# A nanobody against an actinomycete acyl carrier protein

The target is an acyl carrier protein from Actinomycetes, possibly one domain of a larger chain. Such proteins hold intermediates during the synthesis of fatty acids and related molecules.

Target sequence: MATENTEPDKADTGPGTDPPPRPPQSHEEKVIAGIWAELLGVPDPPADVSFFQLGGYSLSLMRVGARLQEHFGLVVPIPDLFENVTVEAQAALVEKLFDQQLTELGE

Starting nanobody: QVKLEESGGGSVQAGGSLRLSCAASGHLFNPLRYGWFRQVPGKEREGVARIVTKSGLTWYADSVRDRFTISQDNAKNTVYLQMNSLKLEDTAIYYCTLVMVREDNPYSSKPVWGQGTQVTVSS

This is the structural model for those sequences.
């Protein structure tokens, strides 16, 4: 049977042989990764790995939200933090919030 | 009642420069960021640049990166957009925005919009 080295190839799910995680690429992703590195004590967090897989928990995610608000100048709703738990998802969230907070909250 | 007033718009030949200003008046409660948007009639408004009031972090649309510079003077509650190397496609109405935390709900924010200033680039 296949050892756990998998994958010379196709989408076979072998434990422990996932492809290498993606590094942060955009400016927002690099900023967010820096915030995560500080709060989690994990250098160079990948852009596509869950905050919770890197040792985060609910309080530390709320601290990320506070750092995002200070750094990007926007309010980050708590449900959105819990729905967007990778560096790349948080970068996309920041862009979405910029648009939403200009459009939906101007009464 | 915060109000935003843009100035500095006008007509310029392609390759030229303009500097837009946007002065905020009234009591600014927990300002988060200024932004510049533009709109060509019949098209959706698009973001051009923004600056975070406290951190100074900037962002630019790809179409204007390296040609436009946003800056702020927080003592005067004013934001600027320096527009260099202007192109025909930069012709639009430019709007200033300021986003602040809502006084009645600190978990939400609201924008204030200026009335817009026309920028026309001709060849």
């Amino acid at each position: 049977m296949a050892t756990e080295n998998t994958e010379p190839d196709k989408a076979d799910t072998g434990p422990g042989t996932d492809p290498p995680p993606r590094p942060p690429q955009s400016h927002e992703e690099k900023v967010i990764a820096g915030i995560w590195a500080e709060l989690l004590g994990v250098p160079d967090p990948p852009a596509d790995v869950s905050f919770f897989q890197l040792g985060g928990y609910s309080l530390s995610l709320m601290r990320v939200g506070a750092r995002l608000q200070e750094h990007f100048g926007l309010v980050v709703p708590i449900p959105d933090l819990f729905e967007n738990v990778t560096v790349e998802a948080q970068a996309a969230l920041v862009e979405k919030l910029f648009d939403q907070q200009l459009t939906e909250l101007g009464e | 009642q915060v109000k935003l007033e843009e100035s500095g718009g006008g007509s310029v030949q392609a390759g030229g420069s303009l500097r837009l200003s946007c002065a905020a008046s009234g009591h600014l409660f927990n300002p988060l960021r200024y932004g510049w948007f533009r709109q060509v009639p019949g098209k959706e408004r698009e973001g051009v640049a923004r600056i975070v009031t406290k951190s100074g972090l900037t962002w630019y649309a790809d179409s204007v990166r390296d040609r436009f510079t946003i800056s702020q003077d927080n003592a005067k509650n004013t934001v600027y957009l320096q527009m260099n190397s202007l192109k025909l496609e930069d012709t639009a109405i430019y709007y200033c925005t300021l986003v602040m935390v809502r006084e009645d709900n600190p978990y939400s924010s609201k924008p204030v919009w200026g009335q817009g200033t026309q920028v026309t680039v001709s060849s």

The site on the target includes the helical residues Gln69 to Phe72, the loop from Gly73 to Val75, nearby His27, and a helical stretch from Phe98 to Gly106. Both chains are numbered sequentially, without an antibody numbering scheme.

All structures and binding outcomes here are computed predictions, not measurements. Each variant is made from, and compared with, the working design, meaning the best one so far.

## CDR1 and CDR3 around the target's loop and helix

What happens with methionine in place of the binder's Leu32, in CDR1? The variant ranks about the same and is not kept. Methionine lies against the target's Gly73 and Leu74 just as leucine does, suggesting that either nonpolar side chain can cover this loop.

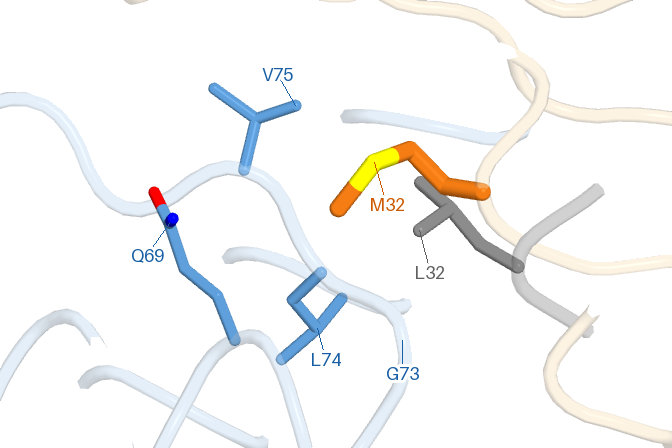
Methionine (orange) in place of Leu32 (gray), with the target's Gln69, Gly73, Leu74 and Val75 in blue. Throughout, dashed lines are the polar contacts of just the one model drawn; the text goes by what most predictions agree on, which may be fewer bonds.

How does leucine in place of Val99, in CDR3, fare? Computed binding is essentially unchanged, so valine stays. Valine only grazes the target's Leu102, whereas the longer leucine rests against its Gln101. A fuller contact does not necessarily bring a higher rank.

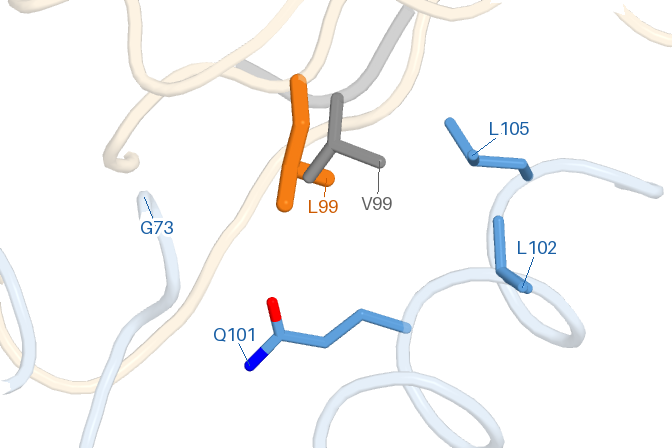
Leucine in place of Val99, near the target's Gln101, Leu102 and Leu105.

What does phenylalanine in place of Pro111, also in CDR3, do? It is predicted to be harmless but no help, and is set aside. Proline sits against the target's Gln101, Leu102 and Gly106. Phenylalanine instead meets the target's Glu104 and Leu105 and forms a backbone-to-backbone hydrogen bond with its Glu107, apparently an even trade.

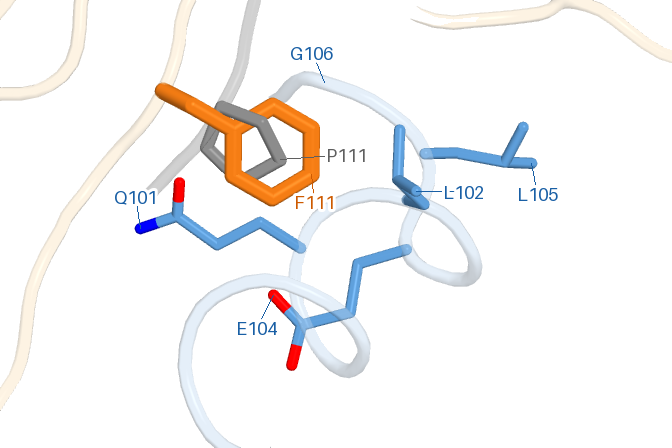
Phenylalanine in place of Pro111, beside the target's helix from Gln101 to Gly106.

And leucine in place of Pro111? The ranking again holds level, and proline remains. Of proline's partners, leucine keeps only the target's Gln101, while the binder's Lys110 gains a salt bridge to the target's Glu107. This position seems to accept quite different nonpolar shapes.

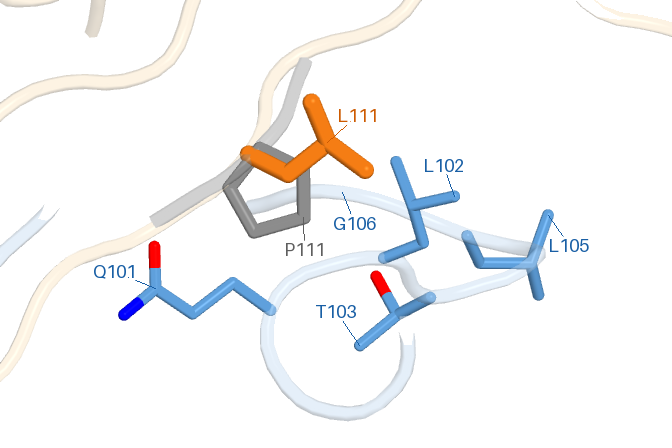
Leucine in place of Pro111, with the target's Gln101, Leu102, Leu105 and Gly106.

## CDR2 and the middle of CDR3

What is the effect of proline in place of Ser55, in CDR2? The variant ranks far worse and is dropped. Serine donates a hydrogen bond to the backbone of the target's His71, whereas the proline variant cannot be placed reliably on the target. Proline has neither a hydroxyl nor a backbone NH, and it restricts the loop's shape, any of which could be responsible.

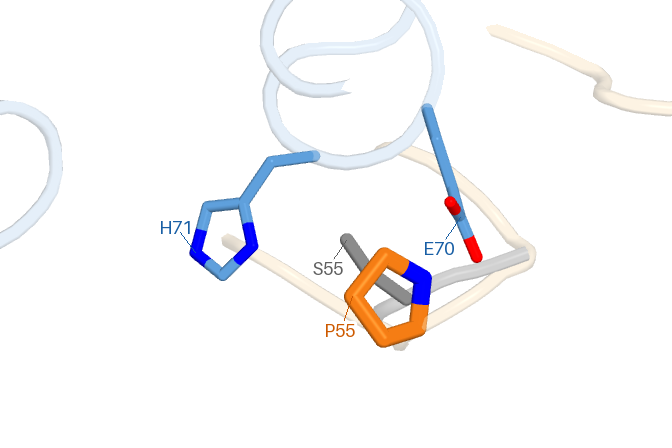
Proline in place of Ser55, overlaid on the working design's pose near the target's Glu70 and His71.

How does the binder fare with glutamate in place of Leu57, in CDR2, together with aspartate in place of Asn105, in CDR3? Computed binding goes up sharply, and both substitutions enter the working design. Leucine lies against the target's His27, His71 and Phe72. Glutamate gives up Phe72, stays against both histidines and adds a hydrogen bond to His27, a natural pairing for a carboxylate. The binder's residue 105 makes no lasting contact before or after. Glutamate offers the more visible explanation, but the credit belongs to the pair.

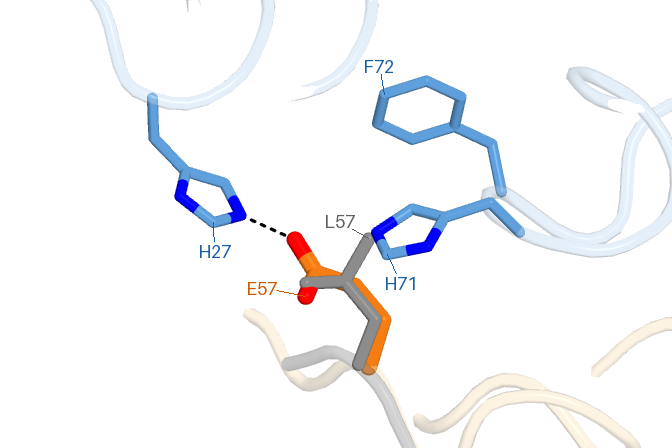
Glutamate in place of Leu57, with the target's His27, His71 and Phe72.

What about phenylalanine in place of the binder's Tyr107, in CDR3? The calculation has no clear preference, so tyrosine stays. Both rings rest against the target's Ile78, suggesting that the hydroxyl adds little. A salt bridge from the binder's Arg102 to the target's Glu107 disappears without evident cost.

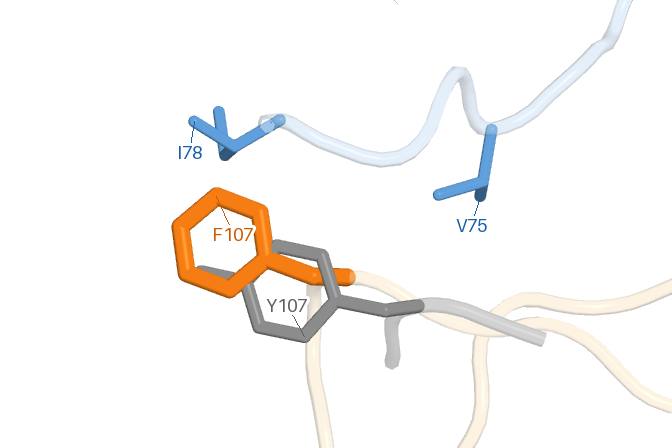
Phenylalanine in place of Tyr107, near the target's Val75 and Ile78.

## CDR1 and the target's Gly73

What follows from serine in place of the binder's Leu32? This variant is strongly disfavored by the calculation and is discarded. Leucine now covers the target's Gln69, Gly73 and Leu74, but with serine no dependable binding arrangement emerges. Since methionine is tolerated, the loop probably needs more nonpolar surface than serine can supply.

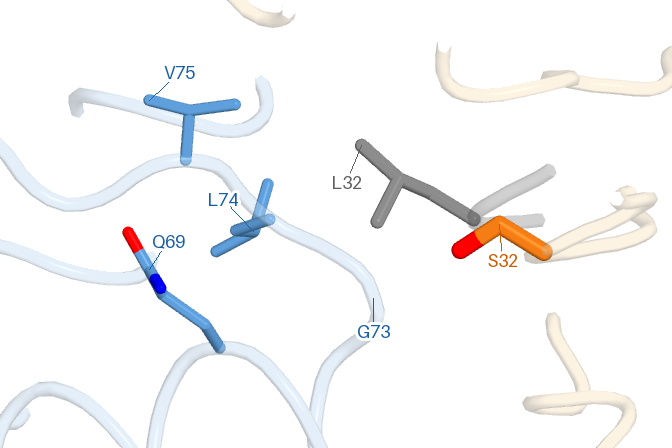
Serine in place of Leu32, with the target's Gln69, Gly73, Leu74 and Val75.

How does serine in place of Arg33, the next residue in CDR1, compare? It ranks higher and joins the working design. Arginine hydrogen-bonds to the backbone of the target's Gly73 and leans on its Phe98, while serine only brushes the target's Gly73 and Gln101.

The whole nanobody also shifts. Its Phe37 gains contact with the target's Leu105 and Gly106, and its Arg50 bonds to the backbone of the target's Phe72. In exchange, the binder's Leu32 leaves the target's Leu74, its Ser109 stops bonding to the target's Gln101, and its Arg102 loses the salt bridge to the target's Glu107. Removing a bulky side chain may let the rest of the binder settle more favorably.

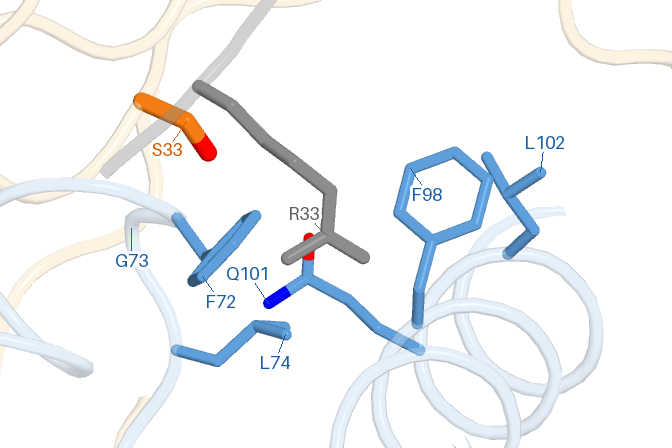
Serine in place of Arg33, among the target's Phe72, Gly73, Phe98 and Gln101.

## Along CDR3 and CDR1

What does glutamine in place of Met100, in CDR3, do? The variant ranks much lower, and methionine is retained. Neither side chain has a persistent contact with the target, so direct contacts do not explain the result. Elsewhere, the binder's Ser55 loses its hold on the target's His71 and its Phe37 leaves the target's Leu105, although its Ser33 gains a backbone hydrogen bond at the target's Gly73. Methionine may support the loop from within.

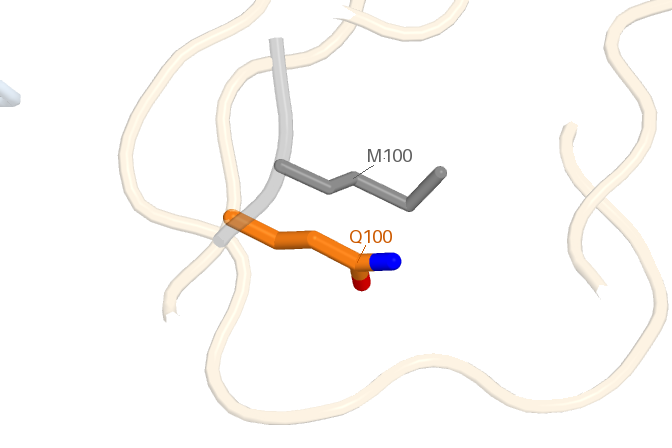
Glutamine in place of Met100, with no target residue close enough to be drawn.

What if proline in place of Phe29, in CDR1, accompanies glutamine in place of Met100? The pair is predicted to be very harmful, and neither is kept. Position 29 stays clear of the target in both forms, and the glutamine just grazes the target's Val75. The binder's Ser55 again parts from the target's His71, despite a new salt bridge from the binder's Lys54 to the target's Glu70. Glutamine alone gives a large drop, so proline's own effect is unknown.

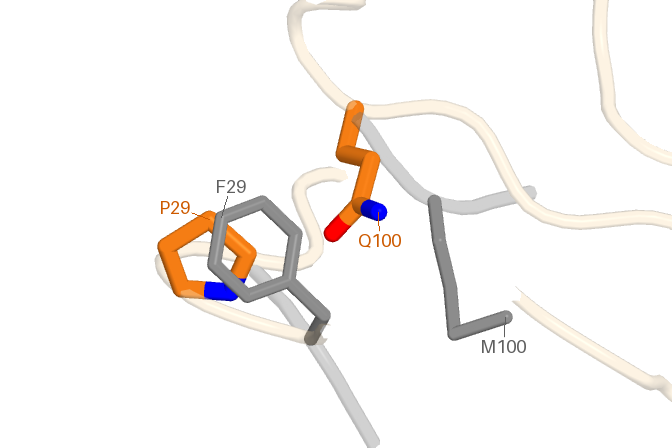
Proline in place of Phe29 and glutamine in place of Met100, with no target residue near enough to show.

How does arginine in place of the binder's Leu32 fare? Computed binding falls steeply, and leucine stays. Leucine lies against the target's Gln69 and Gly73, whereas the arginine variant has no trustworthy modelled position on the target. Length alone evidently does not suffice, and a charged group may be costly to bury against this loop.

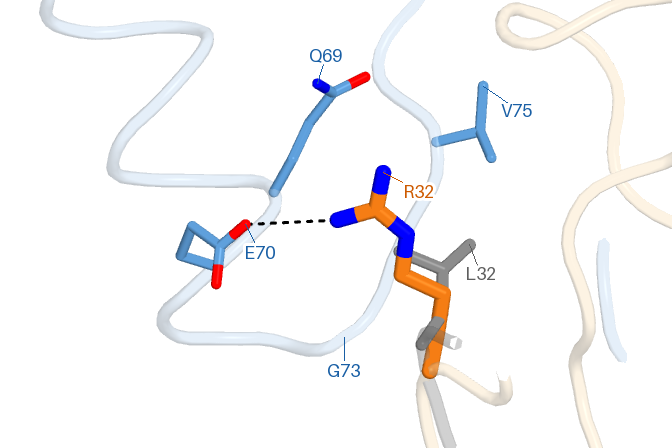
Arginine in place of Leu32, near the target's Gln69, Glu70, Gly73 and Val75.

What happens with serine in place of Thr97, at the base of CDR3? The variant ranks far worse and is set aside. Threonine makes a glancing contact with the target's Leu105 that serine lacks, which seems too little to explain the drop. The binder's Ser55 also loses the target's His71, and its Phe37 loses the target's Gly106. The branched threonine may help hold the binder's shape.

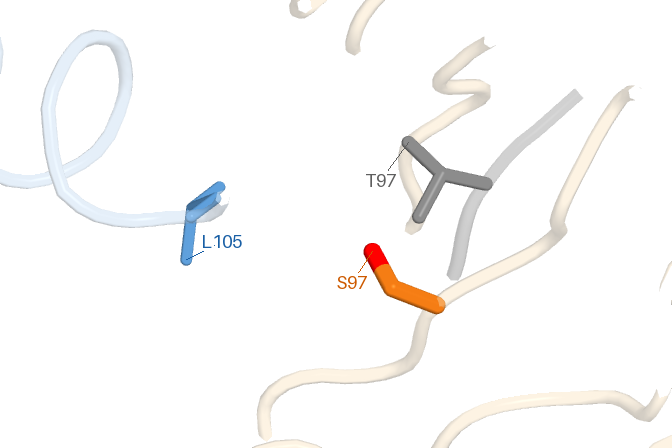
Serine in place of Thr97, with the target's Leu105.

What does serine in place of Leu32 do now that the binder also carries Ser33? It is again heavily disfavored and is not adopted. Leucine's cover over the target's Gln69 and Gly73 shrinks to a faint touch on Gly73, and the binder's Phe37 leaves the target's Gly106. The preference for a larger nonpolar residue appears to survive the shift in pose.

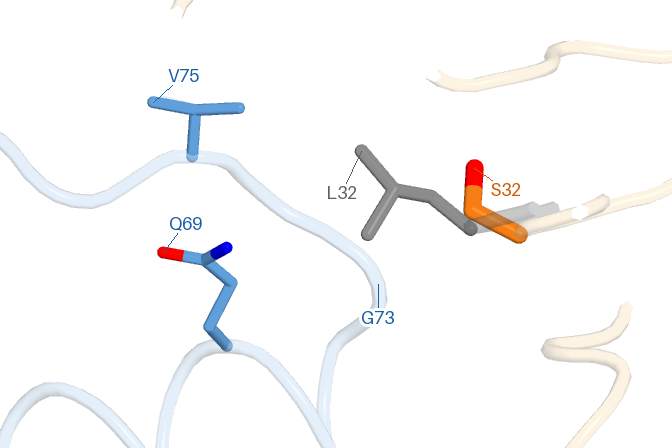
Serine in place of Leu32, beside the target's Gln69, Gly73 and Val75.

What is the effect of threonine in place of Ser109, in CDR3? The variant ranks better and becomes the working design. Serine only skims the target's Val75, while threonine sits firmly against it. The added methyl group plausibly gives valine a nonpolar partner without sacrificing the hydroxyl.

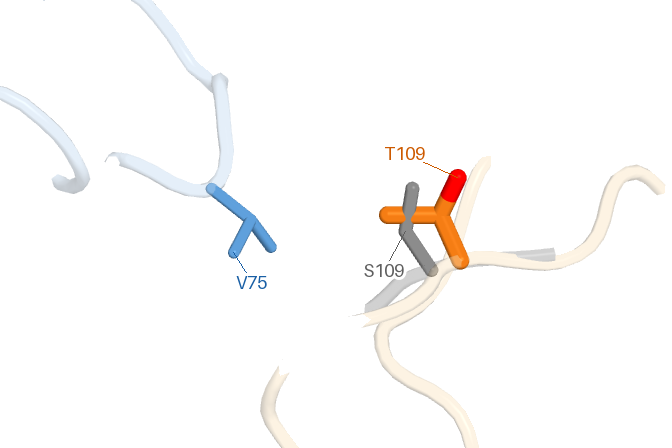
Threonine in place of Ser109, next to the target's Val75.

How about proline in place of the binder's Val101, also in CDR3? Computed binding goes down, so valine remains. Valine lightly touches the target's Gln69 and Val75, and proline keeps only the latter. The binder's Arg45 also loses its hydrogen bond to the backbone of the target's Leu105. Proline may bend the loop in a way that disturbs distant contacts.

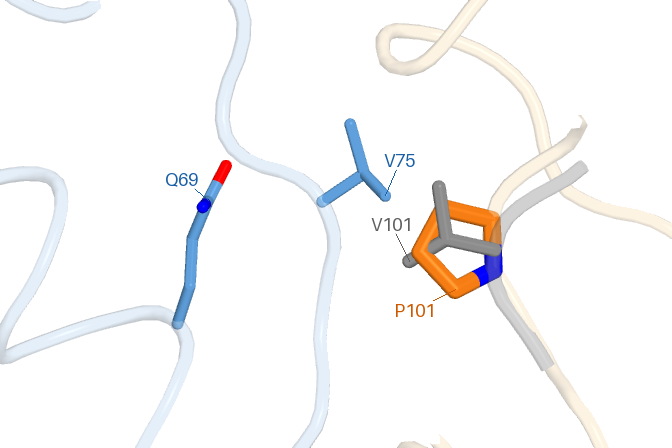
Proline in place of Val101, near the target's Gln69 and Val75.

## CDR2 and the target's histidines

What does tryptophan in place of Glu57, in CDR2, do? The variant ranks far lower, and glutamate is kept. Glutamate by now hydrogen-bonds to the target's His27 and His71. Tryptophan lies against the target's His71 and Phe72 but loses both bonds, and the binder's Leu32 leaves the target's Gln69. Together with the earlier leucine, this suggests that the histidines favor a hydrogen-bond acceptor over nonpolar bulk.

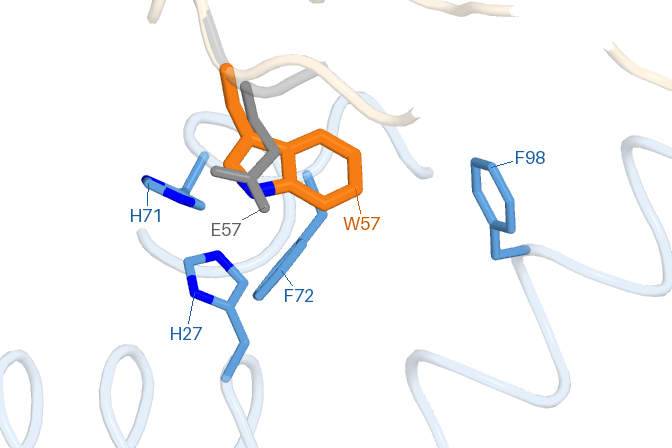
Tryptophan in place of Glu57, with the target's His27, His71, Phe72 and Phe98.

How does threonine in place of Ser55, in the same loop, fare? It is predicted to be very harmful, so serine stays. Threonine still touches the target's His71 but loses serine's hydrogen bond to that backbone. Contacts also vanish between the binder's Leu32 and the target's Gln69, its Arg45 and the target's Leu105, and its Glu57 and the target's His27, where the close fit is lost. As with proline, the spot seems to require serine's small size and exact bonding geometry.

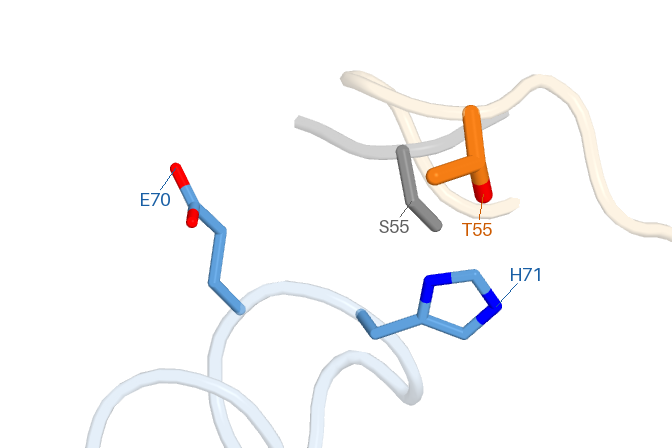
Threonine in place of Ser55, beside the target's Glu70 and His71.

## The interface as a whole

The best design carries serine in place of Arg33, glutamate in place of Leu57, aspartate in place of Asn105 and threonine in place of Ser109. It ranks far above the starting nanobody, and its interface is predicted with confidence.

Final sequence: QVKLEESGGGSVQAGGSLRLSCAASGHLFNPLSYGWFRQVPGKEREGVARIVTKSGETWYADSVRDRFTISQDNAKNTVYLQMNSLKLEDTAIYYCTLVMVREDDPYSTKPVWGQGTQVTVSS

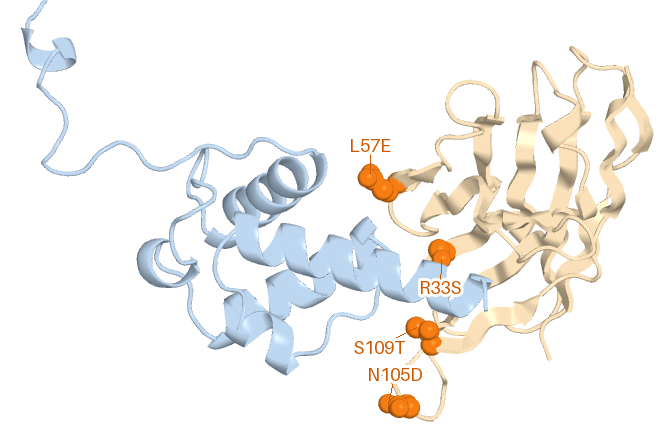
The final complex, with the target pale blue, the binder pale orange and the side chains that differ from the start as orange spheres.

At the target's His27 and His71, the predictions favor precise polar contacts, with serine at binder position 55 and glutamate at 57. Over the target's loop they favor nonpolar cover: leucine at binder position 32 (methionine is tolerated in the starting design) and threonine's methyl at 109 against the target's Val75. A small serine is preferred to arginine at binder position 33.

Other modelled contacts complete the interface. The binder's Arg50 bonds to the target's Gln101 and the backbone of its Phe72 and Gly73, and the binder's Trp59 covers the target's Phe98 and Leu102. The binder's Phe37, Val99, Pro111 and Trp113 surround the target's Leu105, whose backbone bonds to the binder's Arg45. Larger side chains at binder positions 99 and 111 bring no predicted gain in the starting design.

In the binder, the predictions disfavor serine or arginine at 32, proline or threonine at 55, tryptophan at 57 and proline at 101. They also favor keeping Thr97 and Met100, which hardly meet the target but may hold the binding surface in shape.